# Designing an antibody against a Gloeobacter acyl carrier protein

The surface this antibody Fv covered on an acyl carrier protein from Gloeobacter had three parts. A helical patch presented His45, Ile49 and Tyr50. A loop displayed Asn80, Leu81 and Thr82, with Leu77 nearby. Beyond it, another helix offered Gln86, Thr89, Leu90 and Asp93.

Target: MAFIDNFDTDSRPAAPSPSAGPTLARLAQWLSEILDQPLVEADLHLPLIYVGIDSLMALEFKTRILKELGVDVPINLLFNLTSCVQLATLVQDALADHAVLEIQ

Starting antibody: VH: QVQLVQSGAEVKKPGASVKVSCKVSGYTITRYDIHWVRQAPGKGLEWMGGFFPLIGKPIYAQKFQGRVTMTEDTSTDTAYMELSSLRSEDTAVYYCATSYPGGSYPNIFDPWGRGTLVTVSS VL: QSALTQPPSASGSPGQSVTISCTGTSSDVLGYSPVSWYQQHPGKAPKLMIYEDSKRPSGVPDRFSGSKSGNTASLTVSGLQAEDEADYYCSSLDIFRSAIVFGTGTKVTVL

This is the structural model for those sequences.
């Protein structure tokens, strides 16, 4: 499944990514809870630092992903140019491959 | 419409520094990432780094870490890229570019400046 | 060394199609990040043609199309015209290095 975005507006980014659905939905929910704000689809494509994550929130997010999914995401991926959609793909690959320890 | 106006061509000797400017017109510079991309004669495009206003700091390509400084002056809506310890292989056209507002990812550049030729020769 | 490899050249006759590939040296870039495509005529700045794998900015004709599958992205120029003769670069994000990367470039010739 690919992104499908064919509207011509500067204010509205793309339709959601269906291939990352369950993992993306879980990460987005946890991110929304950590930020204490609702997220729209467009926010999931922005770097996490643009959505408002700080270093303490990044540590909380990392801890939650590890606790709930068993995936240990390096902190630098959470406090950098990585979007929630990109993170979901990385986490899905780690779950399928059991290679989470090698990403560090 | 957003426009990026770059400073003029420069000729430098090895070991010197160069500072290229990129004036943003049509909006306030703090709303957009400003990236610097260079192209040596007959060669491809090379990302040097960018300044990201939302985090208030630059991110540099590893190759240029320690030699490049990217800054902004919000009072003049002007971005700067300074490259030190110049070598002949730094001869290139240096572009500034900004993030396309219709896209969500940082590798989407529109518009671009016209480029600034920097020649490093002894 | 570029993380994204493109063929150095491609050619087609007017009205035909040309497809340019962009392949990551590893899955660390195209496996996680969307691709953009840029067209560059000699002496000019690059122009954004495709973003987020397959989207066209306003003003780019629909004969330019992009796709990505796995570790390979493709740009297809259909209905080839003389003005399509240019250099083409893919670009993506290496999230592990916090770096934007460009492909090696492809010179398209219209025969």
């Amino acid at each position: 499944m690919a992104f499908i975005d064919n509207f011509d507006t500067d204010s509205r980014p793309a339709a959601p990514s269906p291939s990352a659905g369950p993992t993306l939905a879980r990460l987005a929910q946890w991110l929304s809870e950590i930020l204490d704000q609702p997220l729209v689809e467009a926010d999931l494509h922005l770097p996490l630092i643009y959505v408002g994550i700080d270093s303490l929130m990044a540590l909380e997010f990392k801890t939650r992903i590890l606790k709930e999914l068993g995936v240990d995401v390096p902190i630098n991926l959470l406090f950098n140019l990585t979007s929630c959609v990109q993170l979901a793909t990385l986490v899905q690959d780690a779950l399928a491959d059991h290679a989470v320890l090698e990403i560090q | 419409q957003v426009q990026l106006v770059q400073s003029g061509a420069e000729v430098k000797k090895p070991g010197a520094s160069v500072k290229v400017s990129c004036k943003v017109s049509g909006y306030t510079i703090t709303r957009y990432d400003i990236h610097w991309v260079r192209q040596a004669p007959g060669k491809g495009l090379e990302w040097m780094g960018g300044f990201f206003p939302l985090i208030g700091k630059p991110i540099y390509a590893q190759k240029f870490q320690g030699r490049v400084t990217m800054t902004e002056d919000t009072s003049t809506d002007t971005a700067y890229m300074e490259l030190s310890s110049l070598r002949s292989e730094d001869t290139a056209v240096y572009y500034c570019a900004t993030s396309y507002p219709g896209g969500s990812y940082p590798n989407i550049f529109d518009p671009w400046g016209r480029g600034t030729l920097v020649t490093v020769s002894s | 060394q570029s993380a994204l490899t493109q063929p150095p050249s491609a050619s087609g006759s007017p009205g035909q199609s040309v497809t340019i590939s962009c392949t990551g040296t590893s899955s660390d870039v195209l496996g996680y990040s969307p691709v953009s495509w840029y067209q560059q005529h000699p002496g000019k700045a690059p122009k954004l043609m495709i973003y987020e794998d397959s989207k066209r900015p306003s003003g780019v004709p629909d004969r330019f199309s992009g796709s990505k599958s796995g570790n390979t992205a493709s740009l297809t120029v259909s209905g080839l015209q003389a003005e399509d003769e240019a250099d083409y670069y893919c670009s993506s994000l290496d999230i592990f290095r916090s770096a934007i990367v460009f492909g090696t470039g492809t010179k398209v010739t219209v025969l």

All structures and outcomes here came from computation, with nothing measured by experiment. Antibody residues are labelled VH or VL and numbered sequentially along each chain, and unlabelled residues belong to the target. Each mutant was compared with the parent sequence, the best design up to that point.

## The Asn80 loop and the helices on either side

With VH Ile55Val/VL Ser98Asn introduced, predicted affinity rose. The smaller valine in CDR-H2 still rested against Ile49. In CDR-L3, asparagine kept serine's hydrogen bond to Asn80, packed against Asn80 and Leu81, and added a hydrogen bond to the Leu81 backbone. The amide's longer reach plausibly helped, although the pose also shifted. This mutant became the parent sequence.

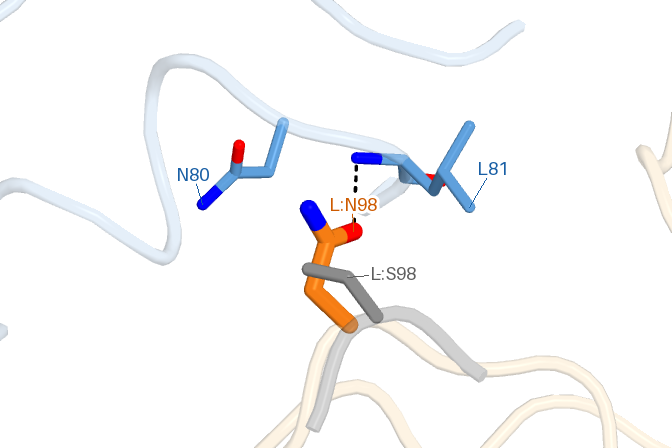
VL Ser98Asn beside Asn80 and Leu81, with the old side chain gray, the new one orange and target residues blue. Throughout, dashed lines are the polar contacts of just the one model drawn; the discussion ignores those that don't recur across predictions.

By the model's reckoning, VH Ser104Arg/VL Tyr32Phe/VL Phe96Val was a far weaker binder. It had no reliable pose and was discarded. In the parent, VH Ser104 touched His45, VL Tyr32 hydrogen-bonded to Asp93, and VL Phe96 lay against Leu77 and Leu90. Added bulk, a missing hydroxyl or reduced hydrophobic cover could each have been responsible.

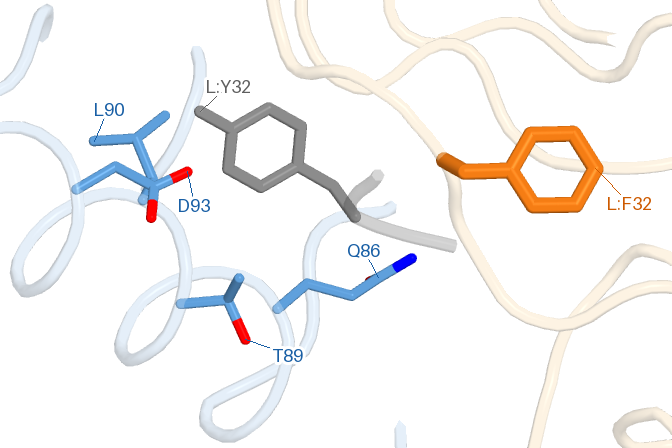
VL Tyr32Phe laid onto the parent's pose, near Gln86, Thr89, Leu90 and Asp93.

For VH Gly102Trp/VL Gly31Arg, computed binding stayed about the same. The tryptophan only grazed Leu46, while the arginine in CDR-L1 formed a salt bridge with Asp93. The pose moved and lost some packing on His45, Leu77 and Leu81, perhaps cancelling the gains. The parent was retained.

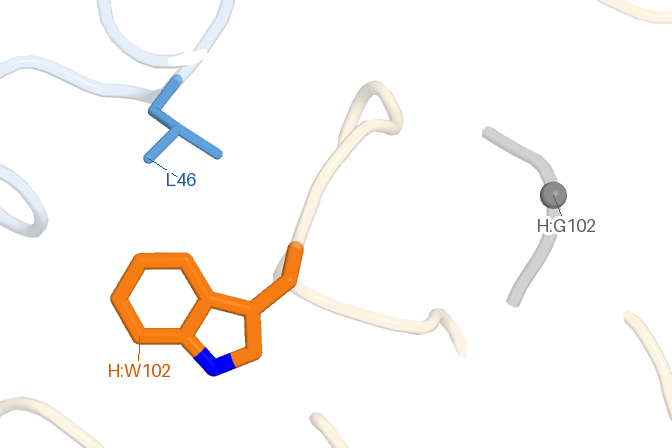
VH Gly102Trp near Leu46, with the parent laid onto the new pose.

The predicted effect of VH Leu54Phe/VL Leu93Tyr was an improvement. Phenylalanine took over leucine's contact with Tyr50, pairing two aromatic rings. Tyrosine preserved the packing on Leu81 and hydrogen-bonded to its backbone, which a leucine side chain cannot do. As the pose adjusted, VL Ile95 gained a backbone hydrogen bond to Asn80, while VL Asn98 lost its bond to that residue. Both mutations were carried forward.

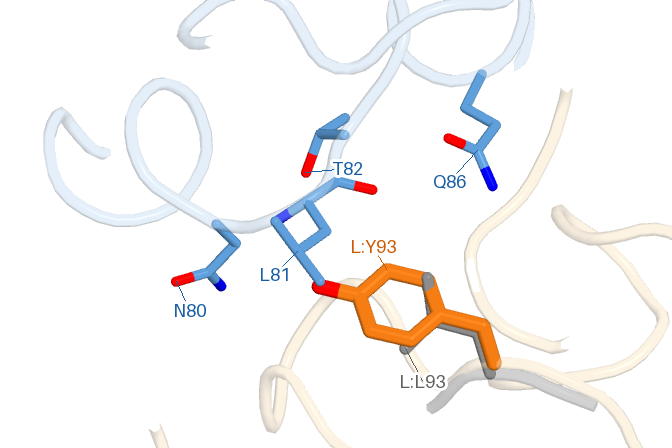
VL Leu93Tyr among Asn80, Leu81, Thr82 and Gln86, with the parent laid onto the new pose.

## CDR-H3 and the His45 patch

Relative to the parent, VH Tyr100Arg/VH Ser104Pro/VL Arg97Lys made a better binder in the model. Proline settled against His45, which serine had by then only brushed, and may have stiffened CDR-H3. VH Arg100 gave up tyrosine's contacts with Ala2 and Phe3, and VL position 97 made no lasting contact before or after. VL Asn98 regained its bond to Asn80, while VH Val55 left Ile49. No mutation could be credited alone, and all three joined the parent.

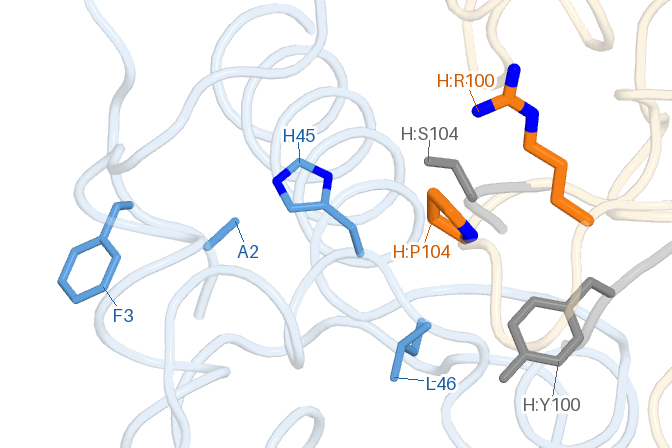
VH Ser104Pro and VH Tyr100Arg, shown with Ala2, Phe3, His45 and Leu46.

The calculations placed VH Phe54Pro/VH Gly103Ala/VH Pro104Asp far below the parent, with no dependable pose. The mutant removed the aromatic ring at Tyr50, replaced a flexible glycine near Leu46, and put a charge where proline had met His45. Lost packing or altered loop shapes were plausible causes. It was set aside.

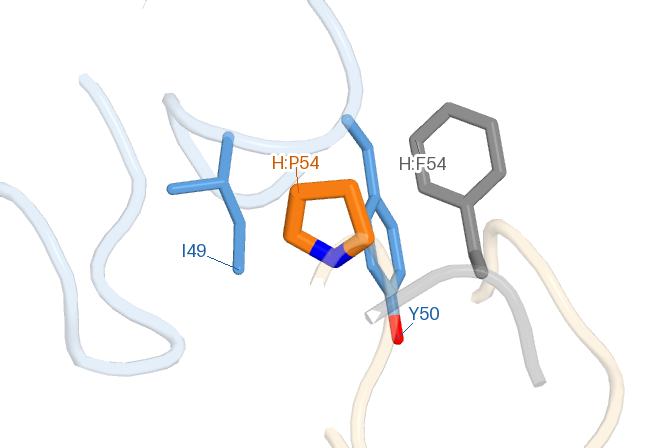
VH Phe54Pro laid onto the parent's pose, beside Ile49 and Tyr50.

With VH Gly103Glu/VH Pro106Ile/VL Ser33Gln, expected affinity fell sharply, and the parent stayed. Again the complex could not be modelled with confidence. VH Pro106 had leaned on Leu81 and VL Ser33 had hydrogen-bonded to Gln86. Swapping out both glycine and proline may have reshaped CDR-H3, or glutamine may have been too long for serine's place.

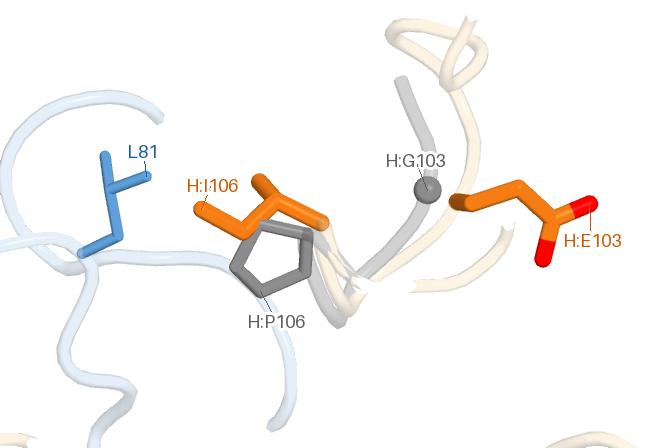
VH Pro106Ile and VH Gly103Glu laid onto the parent's pose, with Leu81.

## Around Leu81, Tyr50 and Gln86

The model judged VL Ser27His/VL Tyr93Trp a weaker binder, so it was not kept. Neither residue at VL position 27 engaged the target. Tryptophan still hydrogen-bonded to the Leu81 backbone but packed on Gln86 instead of Leu81. VH Tyr105 lost its contact with Gln86 and VL Asn98 its bond to Asn80, suggesting that the larger ring crowded its neighbours.

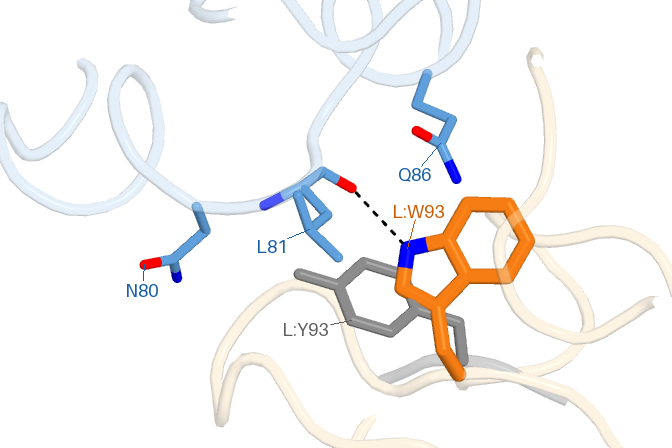
VL Tyr93Trp with Asn80, Leu81 and Gln86.

For VH Phe54Leu/VL Asn98Ser, the computed verdict was much worse binding, and the parent stood. Both mutations restored starting residues. Leucine still touched Tyr50 and serine still bonded to Asn80, but the aromatic pairing and one hydrogen bond to the Leu81 backbone were gone. Either loss could have mattered.

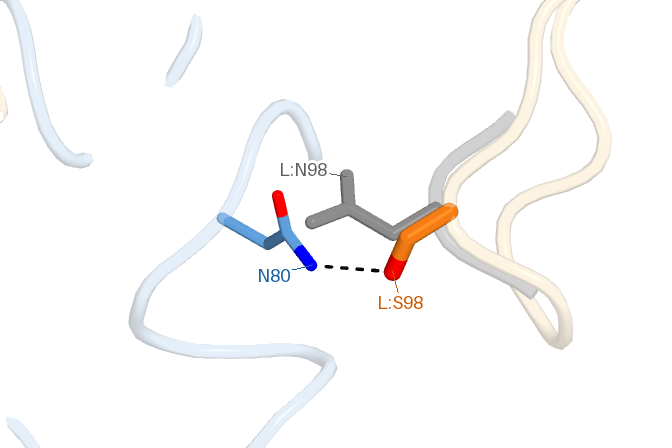
VL Asn98Ser beside Asn80, with the parent laid onto the new pose.

The modelled effect of VH Asp33Ser/VH Phe52Met/VH Ile59Lys was a large reduction in binding. Serine lost aspartate's faint contact with Tyr50. VH Phe52 and VH Ile59 had both packed on Leu81, whereas methionine scarcely reached it and lysine made no stable contact. The shifted CDR-H3 also lost contacts with His45 and Gln86. Leu81 seemed to need its hydrophobic surround, and the mutant was dropped.

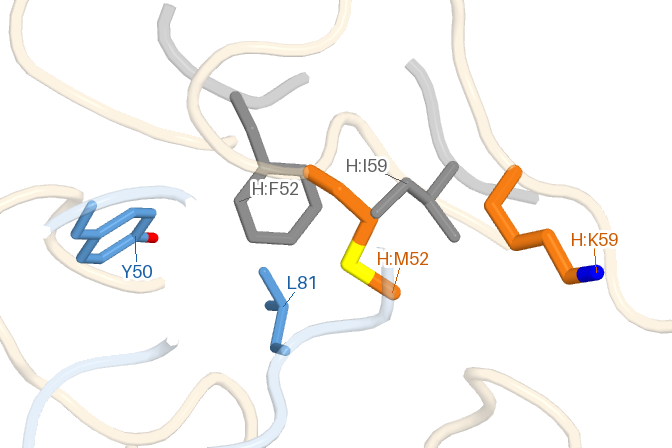
VH Phe52Met and VH Ile59Lys, shown with Tyr50 and Leu81.

Compared with the parent, VH Phe54Met/VH Tyr105Thr/VL Ser33Thr gave a far poorer predicted binder and went no further. Methionine maintained contact with Tyr50, and VL Thr33 kept the hydrogen bond to Gln86. VH Tyr105, however, had both bonded to His45 and packed on Gln86, and the short threonine did neither. VH Pro104 also left His45. Losing tyrosine's span was a likely contributor.

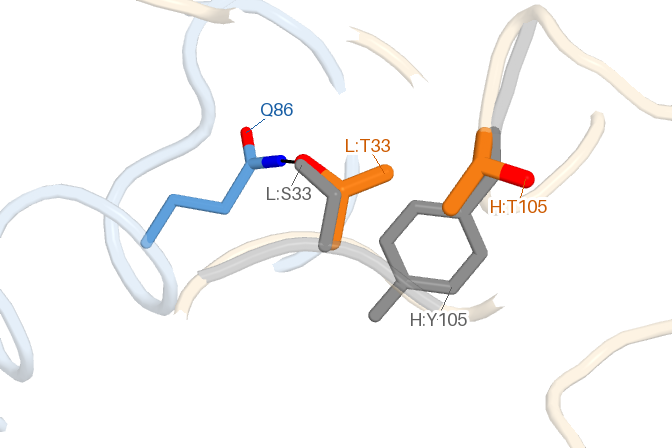
VH Tyr105Thr and VL Ser33Thr near Gln86, with the parent laid onto the new pose.

VL Tyr93Phe/VL Asn98Ser ranked far below the parent in the calculations and was rejected. Phenylalanine still packed on Leu81 and serine still bonded to Asn80, but both side-chain hydrogen bonds to the Leu81 backbone disappeared. This suggested that covering the loop was not enough without also pairing its polar backbone.

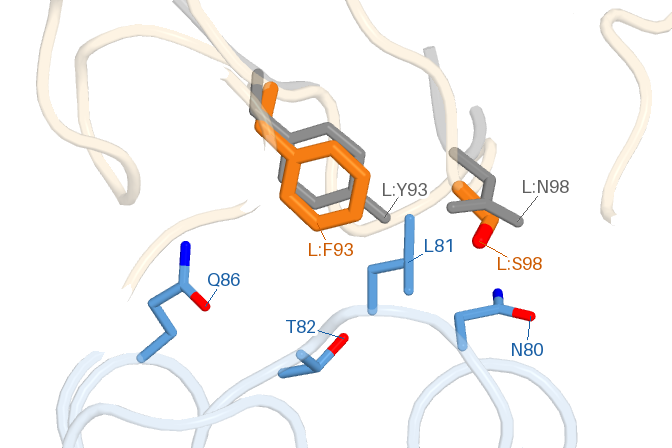
VL Tyr93Phe and VL Asn98Ser around Asn80, Leu81, Thr82 and Gln86.

## Tyr50, Leu77 and their neighbours

With VH Phe54Pro/VH Pro104Ser, predicted affinity dropped steeply, leaving the parent in place. VH Pro54 still touched Tyr50, though proline offers less surface than phenylalanine and restricts the backbone. Serine no longer packed on His45. The pose shifted, and both changes may have loosened the hold on this patch.

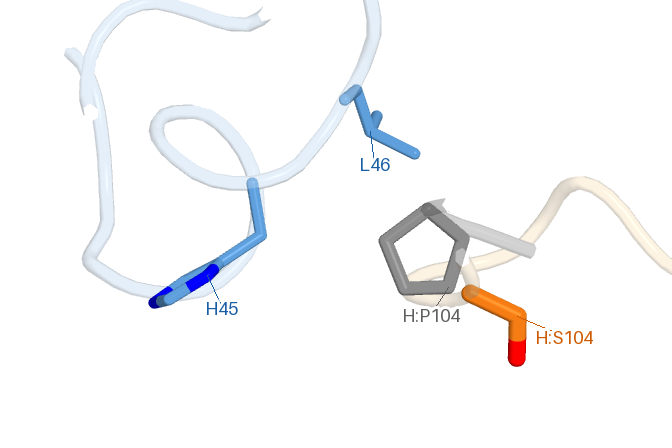
VH Pro104Ser beside His45 and Leu46.

By the model's estimate, VL Gly31Asn/VL Tyr93Phe/VL Ile95Val bound far more weakly, and it was discarded. Asparagine, like glycine, only skimmed Thr89. Phenylalanine again lacked the bond to the Leu81 backbone. Valine packed on Leu77 and Leu90 but lost the backbone hydrogen bond to Asn80, and VL Asn98 lost its Asn80 bond too. The thinner network around the loop probably contributed.

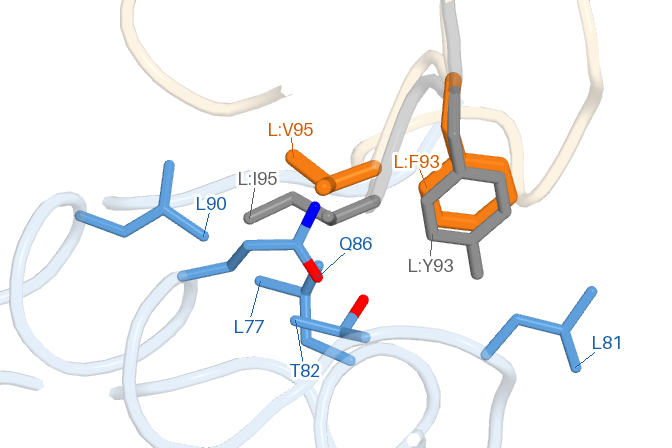
VL Ile95Val and VL Tyr93Phe with Leu77, Leu81, Gln86 and Leu90, the parent laid onto the new pose.

For VH Phe54Pro/VL Ile95Val, computed binding worsened greatly, so the parent remained. Proline still met Tyr50, and valine kept both the Leu77 packing and the backbone bond to Asn80. The contacts did not explain the drop, although both side chains were smaller.

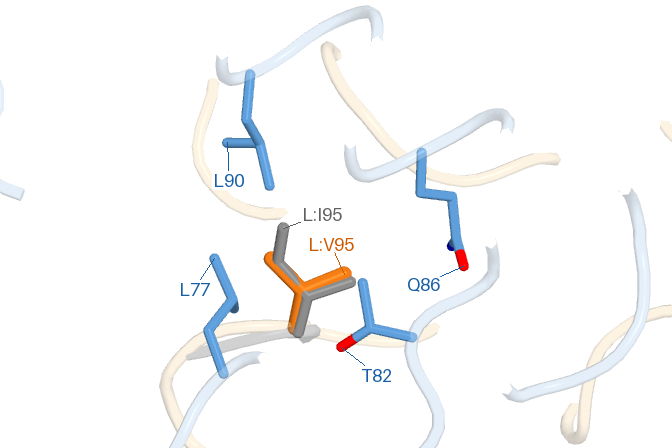
VL Ile95Val with Leu77, Thr82, Gln86 and Leu90, the parent laid onto the new pose.

The predicted effect of VL Gly31Tyr/VL Tyr93Glu was a severe loss of binding, with no credible pose, and it was not adopted. Tyrosine added bulk near Thr89, though arginine had been accommodated there earlier. Glutamate replaced the ring and hydroxyl at Leu81 with a negative charge, probably a poor match for that hydrophobic side chain.

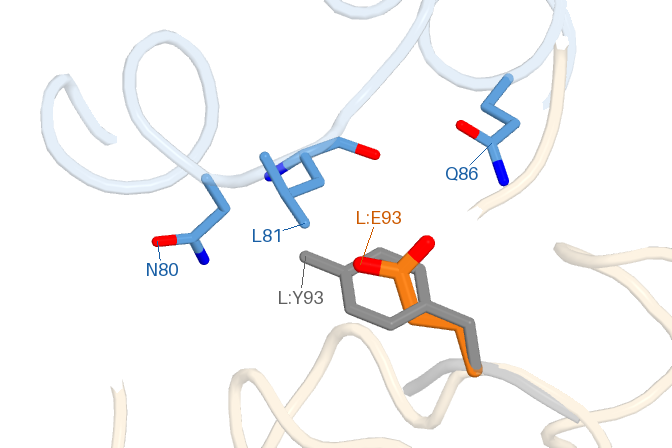
VL Tyr93Glu laid onto the parent's pose, near Asn80, Leu81 and Gln86.

## What this target wants from a binder

The best design combined VH Leu54Phe/Ile55Val/Tyr100Arg/Ser104Pro with VL Leu93Tyr/Arg97Lys/Ser98Asn. It was predicted to bind far better than the starting antibody, through a confidently modelled interface.

Final antibody: VH: QVQLVQSGAEVKKPGASVKVSCKVSGYTITRYDIHWVRQAPGKGLEWMGGFFPFVGKPIYAQKFQGRVTMTEDTSTDTAYMELSSLRSEDTAVYYCATSRPGGPYPNIFDPWGRGTLVTVSS VL: QSALTQPPSASGSPGQSVTISCTGTSSDVLGYSPVSWYQQHPGKAPKLMIYEDSKRPSGVPDRFSGSKSGNTASLTVSGLQAEDEADYYCSSYDIFKNAIVFGTGTKVTVL

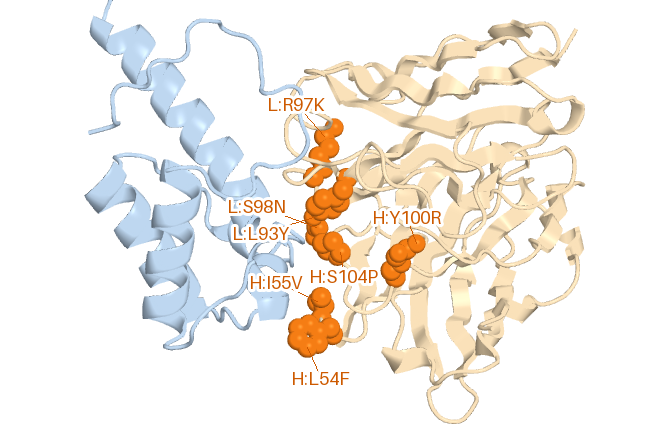
The final complex, with the target pale blue, the antibody pale orange and side chains that differ from the start as orange spheres.

The predictions favored surrounding Leu81 with hydrophobic side chains, here VH Phe52, Ile59 and Pro106, while VL Tyr93 and Asn98 hydrogen-bonded to its backbone. On one side, they favored an aromatic ring at VH 54 for Tyr50, a compact proline at VH 104 for His45, and a tyrosine at VH 105 spanning His45 and Gln86. On the other, the preferred design kept VL Ile95 and Phe96 over the hydrophobic Leu77 and Leu90 patch, with hydroxyls from VL Ser33 and Tyr32 meeting Gln86 and Asp93.

Because mutations always came in groups, these preferences remain inferences. The predictions argued against smaller residues at VH 54 and 105, charges beside Leu81 or at VH 104, and replacing VL Tyr93 or Asn98, even with close chemical relatives.